Engineer: The target is a DUF4890 domain-containing protein: MKNLFATLFAFCISFTAVQAQEKTADKAPQEKTMSKEEKEAAKAKKEADLQEAFKVAGLTAEEQQLVRKSAAARSAFSRKLKEDTSLSDEERKAKDREFVISENDNLKEKLGDEKFKAFKGAQKAQKAQKEAAQPK

The starting binder is a nanobody: EVQLVESGGGVVQPGGSLRLSCAASGFTFSDSNMSWVRQAPGKGPEWVSSIINFRIYTMYADSVKGRFTISRDNSKNTLYLQMNSLRPEDTALYYCAKDNDDDDGWDRSSQGTLVTVSS

In silico complex, binder last:
Amino acid sequence: MKNLFATLFAFCISFTAVQAQEKTADKAPQEKTMSKEEKEAAKAKKEADLQEAFKVAGLTAEEQQLVRKSAAARSAFSRKLKEDTSLSDEERKAKDREFVISENDNLKEKLGDEKFKAFKGAQKAQKAQKEAAQPK
Amino acid sequence: EVQLVESGGGVVQPGGSLRLSCAASGFTFSDSNMSWVRQAPGKGPEWVSSIINFRIYTMYADSVKGRFTISRDNSKNTLYLQMNSLRPEDTALYYCAKDNDDDDGWDRSSQGTLVTVSS
């Protein structure tokens, strides 16, 4: 949750190659400081939503592990890209997108079209429900 | 091209019922996850319900759970929303939507069908 700000503003660097780089003002940290109890509740809800999406798609335990493994790989790759100071923000975004597409294609192959669409559909519905409850 | 045409809206008293229909064409209906979205005057879009094509699994917003039922008839390329125990806060323009295969968005009609719940 706290890392959502960095993605929106990473591109300021790409058009000011000879200028000092800055994070723009629209990255303001909101009043998002969360208590320990709120952090635990958010983690529990994230896990509950994931379990529901697994159930909706009828994923076996093995298939669930493939999804979790893919999510971990995406997170690790994103961190690797951020640590590579030789990449522009545009290069980093392009490489990240290519990796995500590749991981989704692999999951689609492993799960089959129907299960993959059901899993993604459930997650999309969960995202829409959260956004409707939190006007931003 | 994707075409979604909603019907069945109208004016109804609180506690009443309506059944919305959505005629679909231009895509393989039986392969698609479908949703209902509503927009009240002066508010942003609000997700109402989804039906997942695989295993015919249904999901509902908390505000409508137990009162609304989403269903589909693949032989007629038609999505339905049965709305019971209607409340004034259910007043909105209702749209059906197809999951967009390319991203997290939905393809939906521009017209919708208006539901007004008032005495």

How does it sit?

Analyst: Numbering each chain sequentially, it lies mainly along target helix residues 114–129. Binder Trp47, Ile52 and Met59 cover a patch including target Gly121 and Ala125, while an acidic binder loop meets target Lys124 and Lys127. All structures and binding outcomes here are computed, not measured.

Engineer: Take binder edits Asn33→Asp + Phe54→His + Asp99→Leu + Asp104→Glu. On the target, Asn33 hydrogen-bonds to Lys117's backbone, Phe54 touches Ala57, Glu114 and Ala118, Asp99 grazes Gly121 and Lys124, and Asp104 pairs with Lys127. Does this mutant sacrifice binding strength?

Analyst: No, predicted strength is preserved, and the starting design stays. In a shifted pose, Asp33 pairs with target Lys124 and Leu99 packs against the helix, perhaps offsetting the contacts that His54 and Glu104 give up.

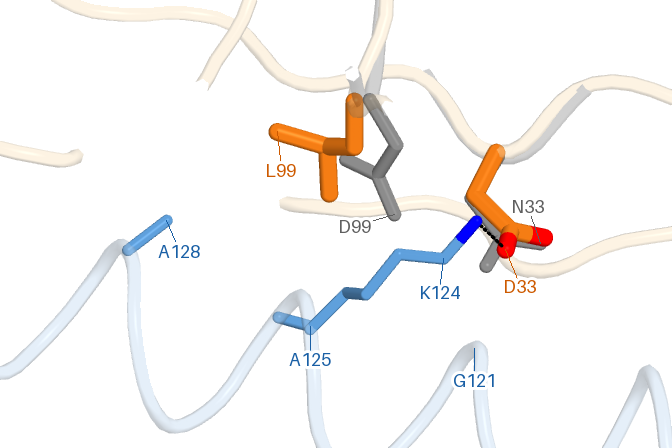
Asp99→Leu and Asn33→Asp (old side chains gray, new orange) with target Gly121, Lys124, Ala125 and Ala128 (blue). In every panel, a dashed line is a polar contact in that particular model; the description keeps to bonds found in a majority of the models.

Engineer: Consider Asn53→Ile + Phe54→Gly + Arg55→Ser + Trp106→Phe. Asn53 has no stable partner, Arg55 grazes target Val56 and Gly58, and Trp106 touches target Lys124. Is this predicted to strengthen or weaken binding?

Analyst: Predicted to strengthen it, so these edits carry forward. The pose shifts, Ile53 meets target Glu114 and Lys117, and Phe106 adds target Ala128. Binder Asp99 gains a salt bridge to target Lys124. These gains plausibly outweigh losing Phe54's packing.

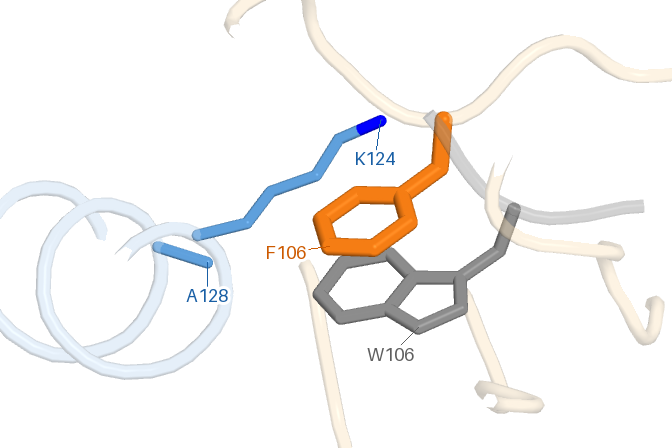
Trp106→Phe with target Lys124 and Ala128.

Engineer: In Asp101→Glu + Asp102→Tyr + Asp103→Thr, the aspartates contact target Lys117, Lys124 and Lys120, respectively. True or false: this mutant would outperform the best design so far.

Analyst: True, as predicted, and the edits are kept. Glu101 lies against target Phe116, Lys117 and Lys120, and Thr103's backbone bonds to target Lys124. Tyr102 reaches target Ile101, Asn104 and Phe116 and hydrogen-bonds to target Asp105. The wider footprint probably helps.

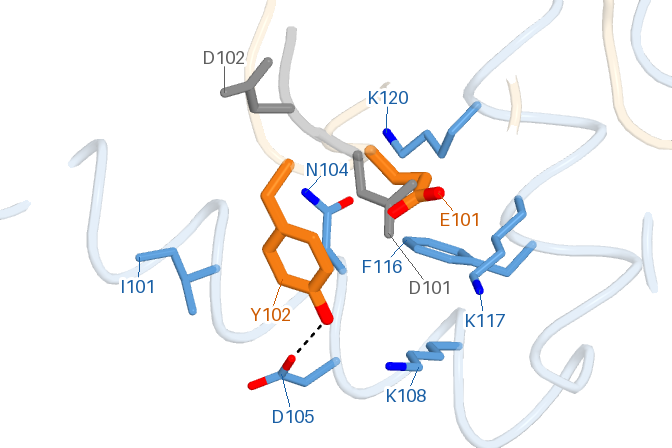
Asp102→Tyr and Asp101→Glu with target Asn104, Asp105, Phe116 and Lys120.

Engineer: Where does Ile52→Trp + Met59→Phe + Gly105→Leu land? On the target, Ile52 covers Ala118, Gly121 and Ala122, Met59 covers Ala125, Gln126 and Gln129, and Gly105's backbone bonds to Lys124.

Analyst: Far below the best design so far in predicted binding. The nanobody relocates, with Trp52 on target Phe99, Phe59 around target Ala73 and Leu105 on target Lys69. The original site probably cannot accommodate the combined bulk.

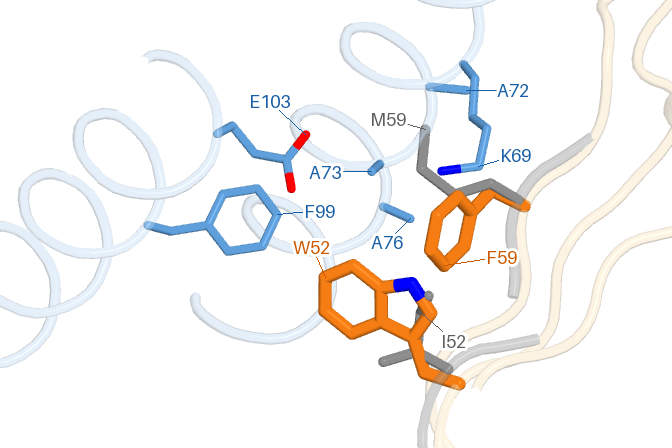
Met59→Phe and Ile52→Trp with target Ala72, Ala73, Ala76 and Phe99.

Engineer: Asp99→Met + Tyr102→Thr + Asp104→Tyr + Phe106→Arg replaces the salt bridges to target Lys124 and Lys127 and the rings on target Phe116 and Ala128. Beneficial, detrimental or neutral?

Analyst: Severely detrimental in the prediction, with no reliable pose. Removing acids and adding arginine likely suits this lysine-rich surface poorly.

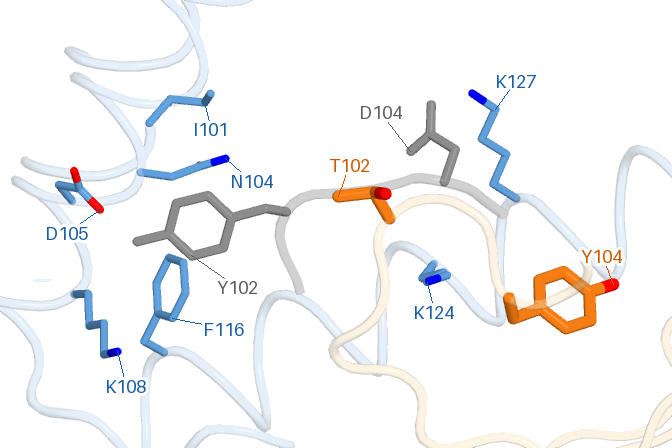
Tyr102→Thr and Asp104→Tyr, overlaid on the earlier pose, with target Asp105, Phe116 and Lys127.

Engineer: What happens with Asn33→His alone, where asparagine bonds to target Lys117's backbone?

Analyst: Predicted binding gets much weaker, and no dependable pose emerges. Histidine's ring may not fit where the small amide reaches the helix backbone.

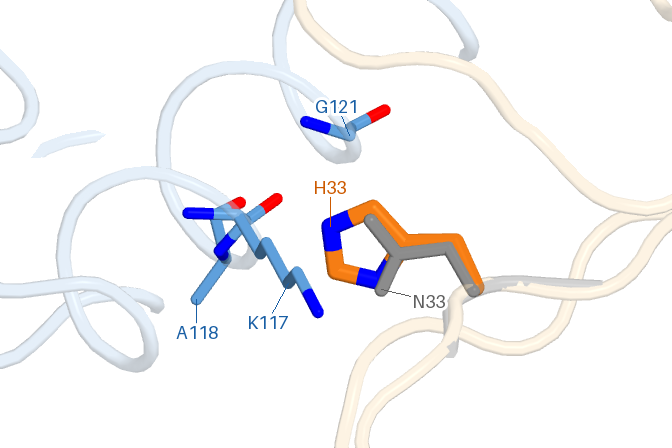
Asn33→His, overlaid on the earlier pose, with target Lys117, Ala118 and Gly121.

Engineer: Does Tyr102→Asp sacrifice strength? The ring touches target Ile101, Asn104, Asp105 and Phe116.

Analyst: Yes, predicted strength drops. Asp102 finds no lasting partner, and neighbouring binder residues lose packing on target Lys120 and Lys127. A short acid presumably cannot span this patch and may repel target Asp105.

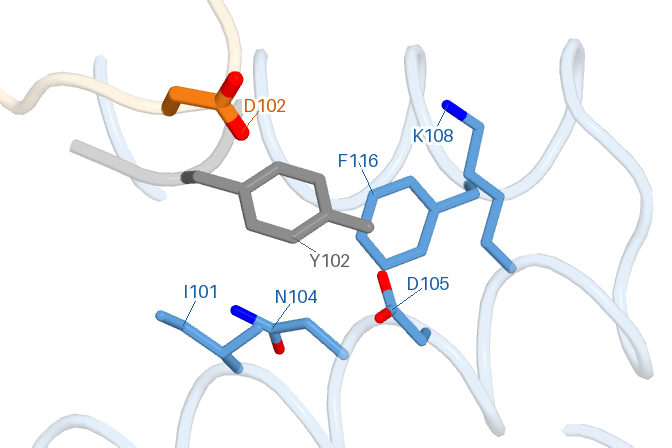
Tyr102→Asp with target Ile101, Asn104, Asp105 and Phe116.

Engineer: In Ser50→Phe + Met59→Leu + Glu101→Tyr, Ser50 grazes target Ala125, Met59 packs there, and Glu101 lies against target Phe116, Lys117 and Lys120. Stronger or weaker?

Analyst: Predicted to be far weaker, without a trustworthy pose. Crowding by the new rings is possible, but no single edit can be blamed.

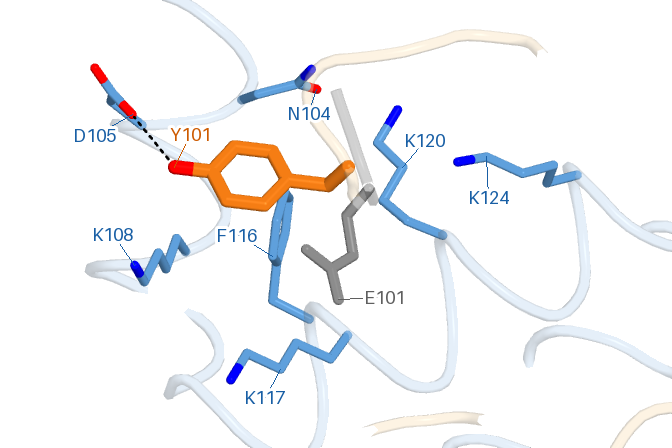
Glu101→Tyr with target Phe116, Lys117 and Lys120.

Engineer: Asp99→Lys + Asp104→Thr + Gly105→Leu changes residues holding target Lys124 and Lys127. True or false: it would outperform the best design so far.

Analyst: False, it is predicted to underperform badly and has no convincing placement. Both salt-bridging acids are gone, and Lys99 probably repels target Lys124.

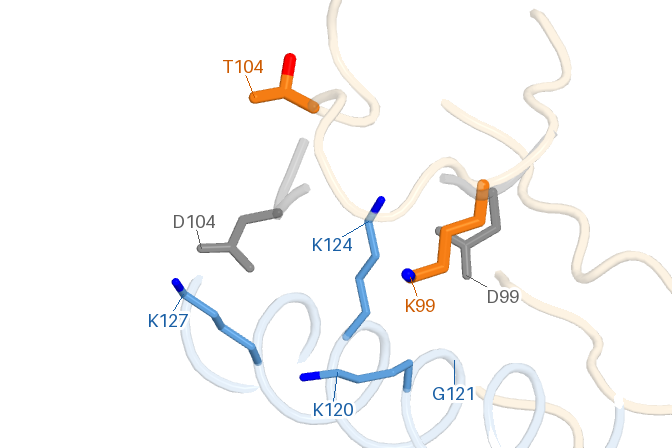
Asp99→Lys and Asp104→Thr, overlaid on the earlier pose, with target Lys124 and Lys127.

Engineer: Where does Ile56→Asn land? That isoleucine has no consistent target contact.

Analyst: Above the best design so far in predicted binding, so it is kept. Asn56 has no partner either, but binder Ser55 gains a hydrogen bond to target Val56's backbone. The benefit may be indirect, through loop shape.

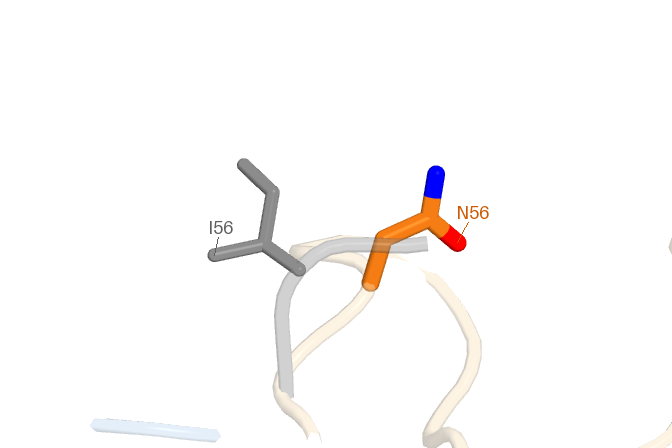
Ile56→Asn, with no target residue close enough to draw.

Engineer: Choose a label for Phe106→Arg, where the ring rests on target Lys124 and Ala128: beneficial, detrimental or neutral.

Analyst: Detrimental, as modelled. Arg106 makes no lasting contact, and binder Glu101 and Tyr102 lose some packing. Positive charge near the target's lysines may unsettle the loop.

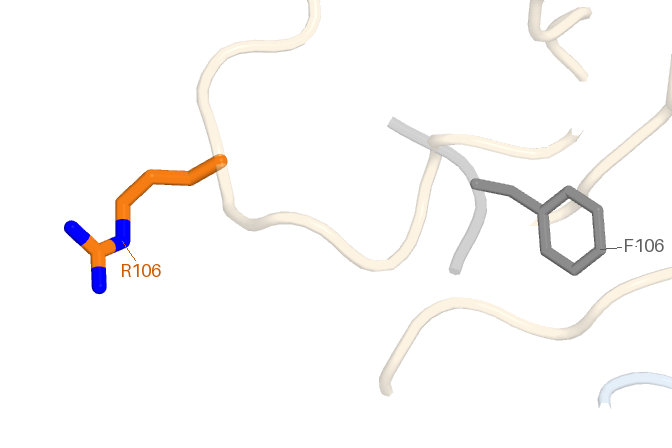
Phe106→Arg, with no target residue within drawing range.

Engineer: What happens with Ser55→Arg + Glu101→Asp + Thr103→Asp? On the target, Ser55 bonds to Val56, Glu101 touches Phe116, Lys117 and Lys120, and Thr103's backbone bonds to Lys124.

Analyst: Predicted binding gets weaker. Arg55 bonds to target Lys55's backbone instead, and Asp103 keeps the backbone bond. Asp101 only grazes target Lys117, and binder Tyr102 loses target Asn104 and Asp105. Aspartate may offer too little packing surface at 101.

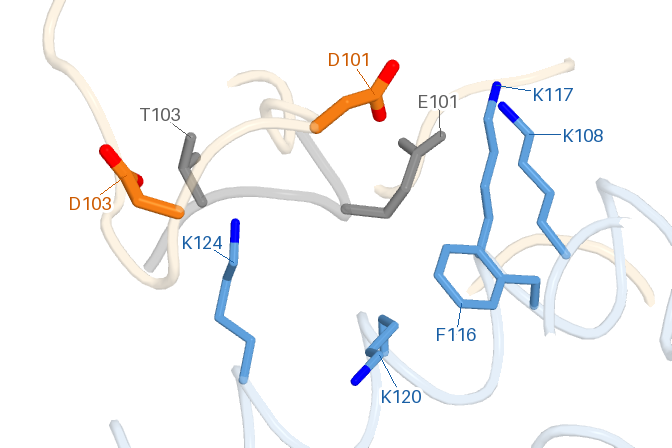
Glu101→Asp and Thr103→Asp with target Phe116, Lys117, Lys120 and Lys124.

Engineer: Does Met59→Phe + Glu101→Val + Phe106→Val sacrifice strength? The old residues pack around target Ala125, Phe116 and Ala128, respectively.

Analyst: No, predicted strength is preserved, though the edits are not kept. In a shifted pose, Phe59 adds target Glu52 and Ala122, and Val101 retains glutamate's contacts. That may compensate for losses including the packing at binder position 106 and Asp99's salt bridge.

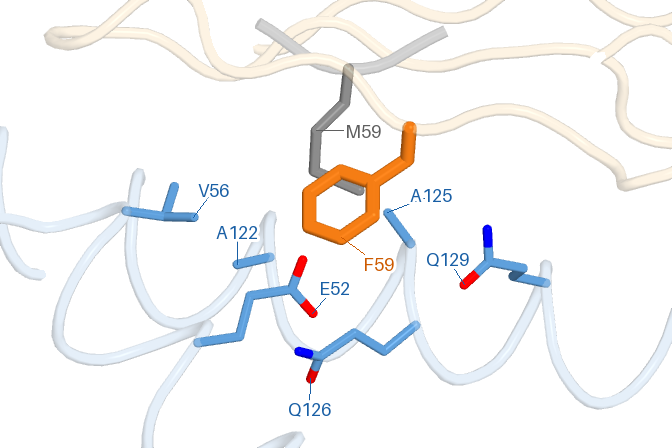
Met59→Phe with target Glu52, Ala122, Ala125 and Gln126.

Engineer: Take Ile53→Tyr + Met59→Thr + Gly105→Gln + Phe106→Trp. On the target, Ile53 touches Glu114, Lys117 and Ala118, Met59 touches Ala125 and Gln126, and the others meet Lys124. Would this strengthen or weaken binding?

Analyst: It is predicted to weaken it greatly. Tyr53 hydrogen-bonds to target Glu114 but loses the other partners, Thr59 only skims the helix, and Trp106 loses target Ala128. Gln105 keeps the backbone bond, so reduced packing is the likelier cause.

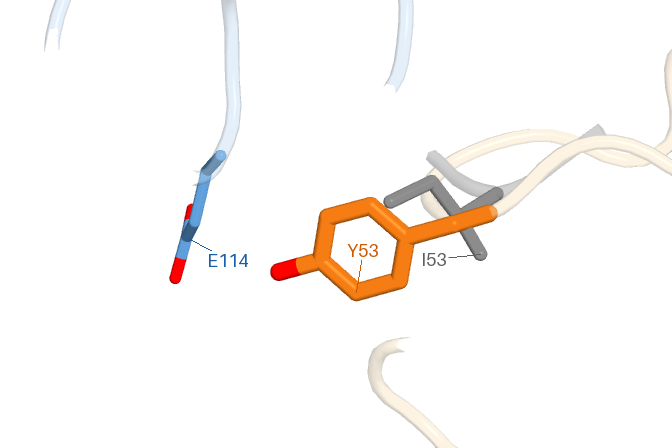
Ile53→Tyr with target Glu114.

Engineer: Gly54→Tyr replaces a glycine that just brushes target Glu114. True or false: it would outperform the best design so far.

Analyst: False, it is predicted to underperform. Tyr54 gains packing on target Ala57, Gly58 and Glu114, so contacts don't explain this. Glycine may permit a favorable loop turn.

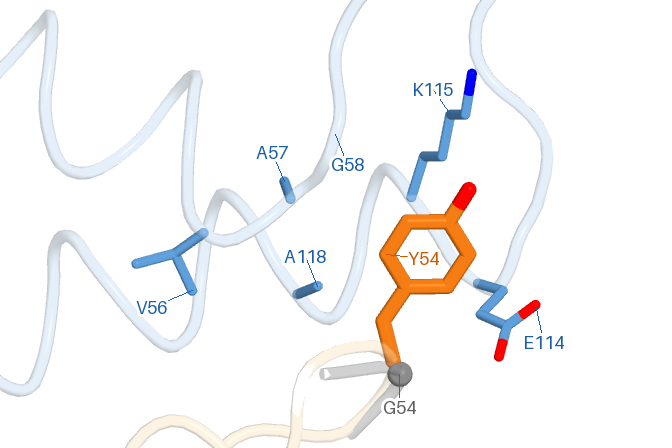
Gly54→Tyr with target Ala57, Gly58 and Glu114.

Engineer: Where does Tyr102→His + Asp104→Tyr + Gly105→Arg + Phe106→Gln land? The old residues' target partners include Asp105, Phe116, Lys124 and Lys127.

Analyst: Far below the best design so far, by prediction. The pose shifts and none of the new residues holds a target contact, plausibly reflecting both lost ring packing and a more positive loop.

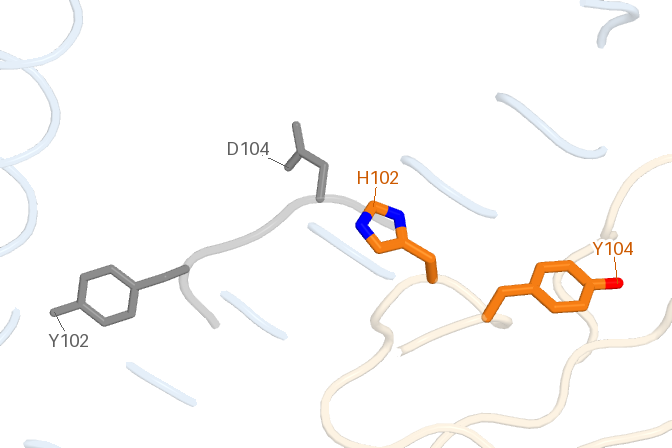
Asp104→Tyr and Tyr102→His, with no target residue near enough to show.

Engineer: Ile53→Asn replaces the side chain lying on target Glu114, Lys117 and Ala118. Beneficial, detrimental or neutral?

Analyst: Strongly detrimental to predicted binding. Asn53 hardly reaches the helix, and binder Asp31 and Ser55 lose their hydrogen bonds to the target. Isoleucine's nonpolar packing probably also positions its neighbours.

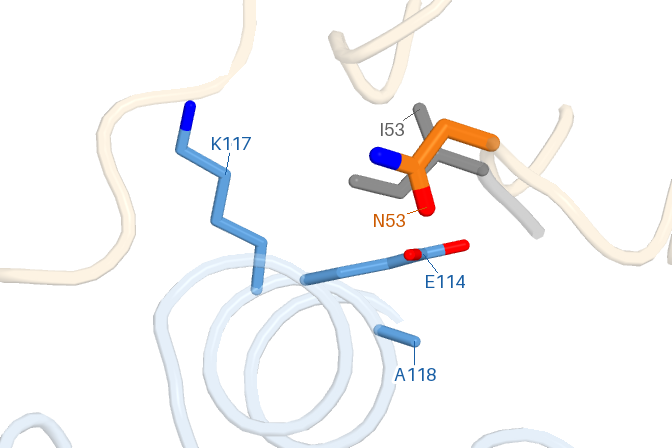
Ile53→Asn with target Glu114, Lys117 and Ala118.

Engineer: Which design is best overall?

Analyst: The one carrying Asn53→Ile + Phe54→Gly + Arg55→Ser + Ile56→Asn + Asp101→Glu + Asp102→Tyr + Asp103→Thr + Trp106→Phe, with a confident pose and far better predicted binding than the start: EVQLVESGGGVVQPGGSLRLSCAASGFTFSDSNMSWVRQAPGKGPEWVSSIIIGSNYTMYADSVKGRFTISRDNSKNTLYLQMNSLRPEDTALYYCAKDNEYTDGFDRSSQGTLVTVSS

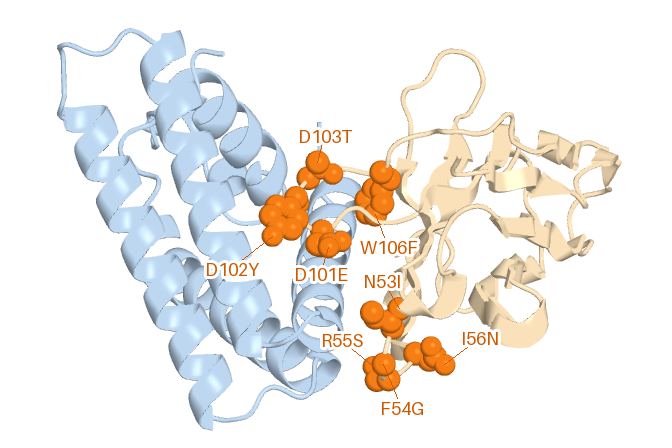
The final complex, target pale blue and binder pale orange, with side chains that differ from the start as orange spheres.

Engineer: What does this target want from a binder?

Analyst: The predictions favor nonpolar Ile53 against the target helix, compact Asn33 at target Lys117's backbone, and aromatic Tyr102 spanning target Asp105 and Phe116. Single edits support each, along with Gly54 and polar Asn56, which seem to act indirectly.

Less directly, they favor acids at binder 99 and 104 facing target Lys124 and Lys127, loop backbone bonds to that Lys124, and packing from Ile52, methionine or phenylalanine at 59, and glutamate or valine at 101. Phenylalanine suits 106, though valine is tolerated in one combination. They disfavor positive charge in the binder's 99–106 loop, histidine at 33 and tyrosine at 54. Added bulk at 50, 52 or 105 also looks risky, although those edits appear only alongside others.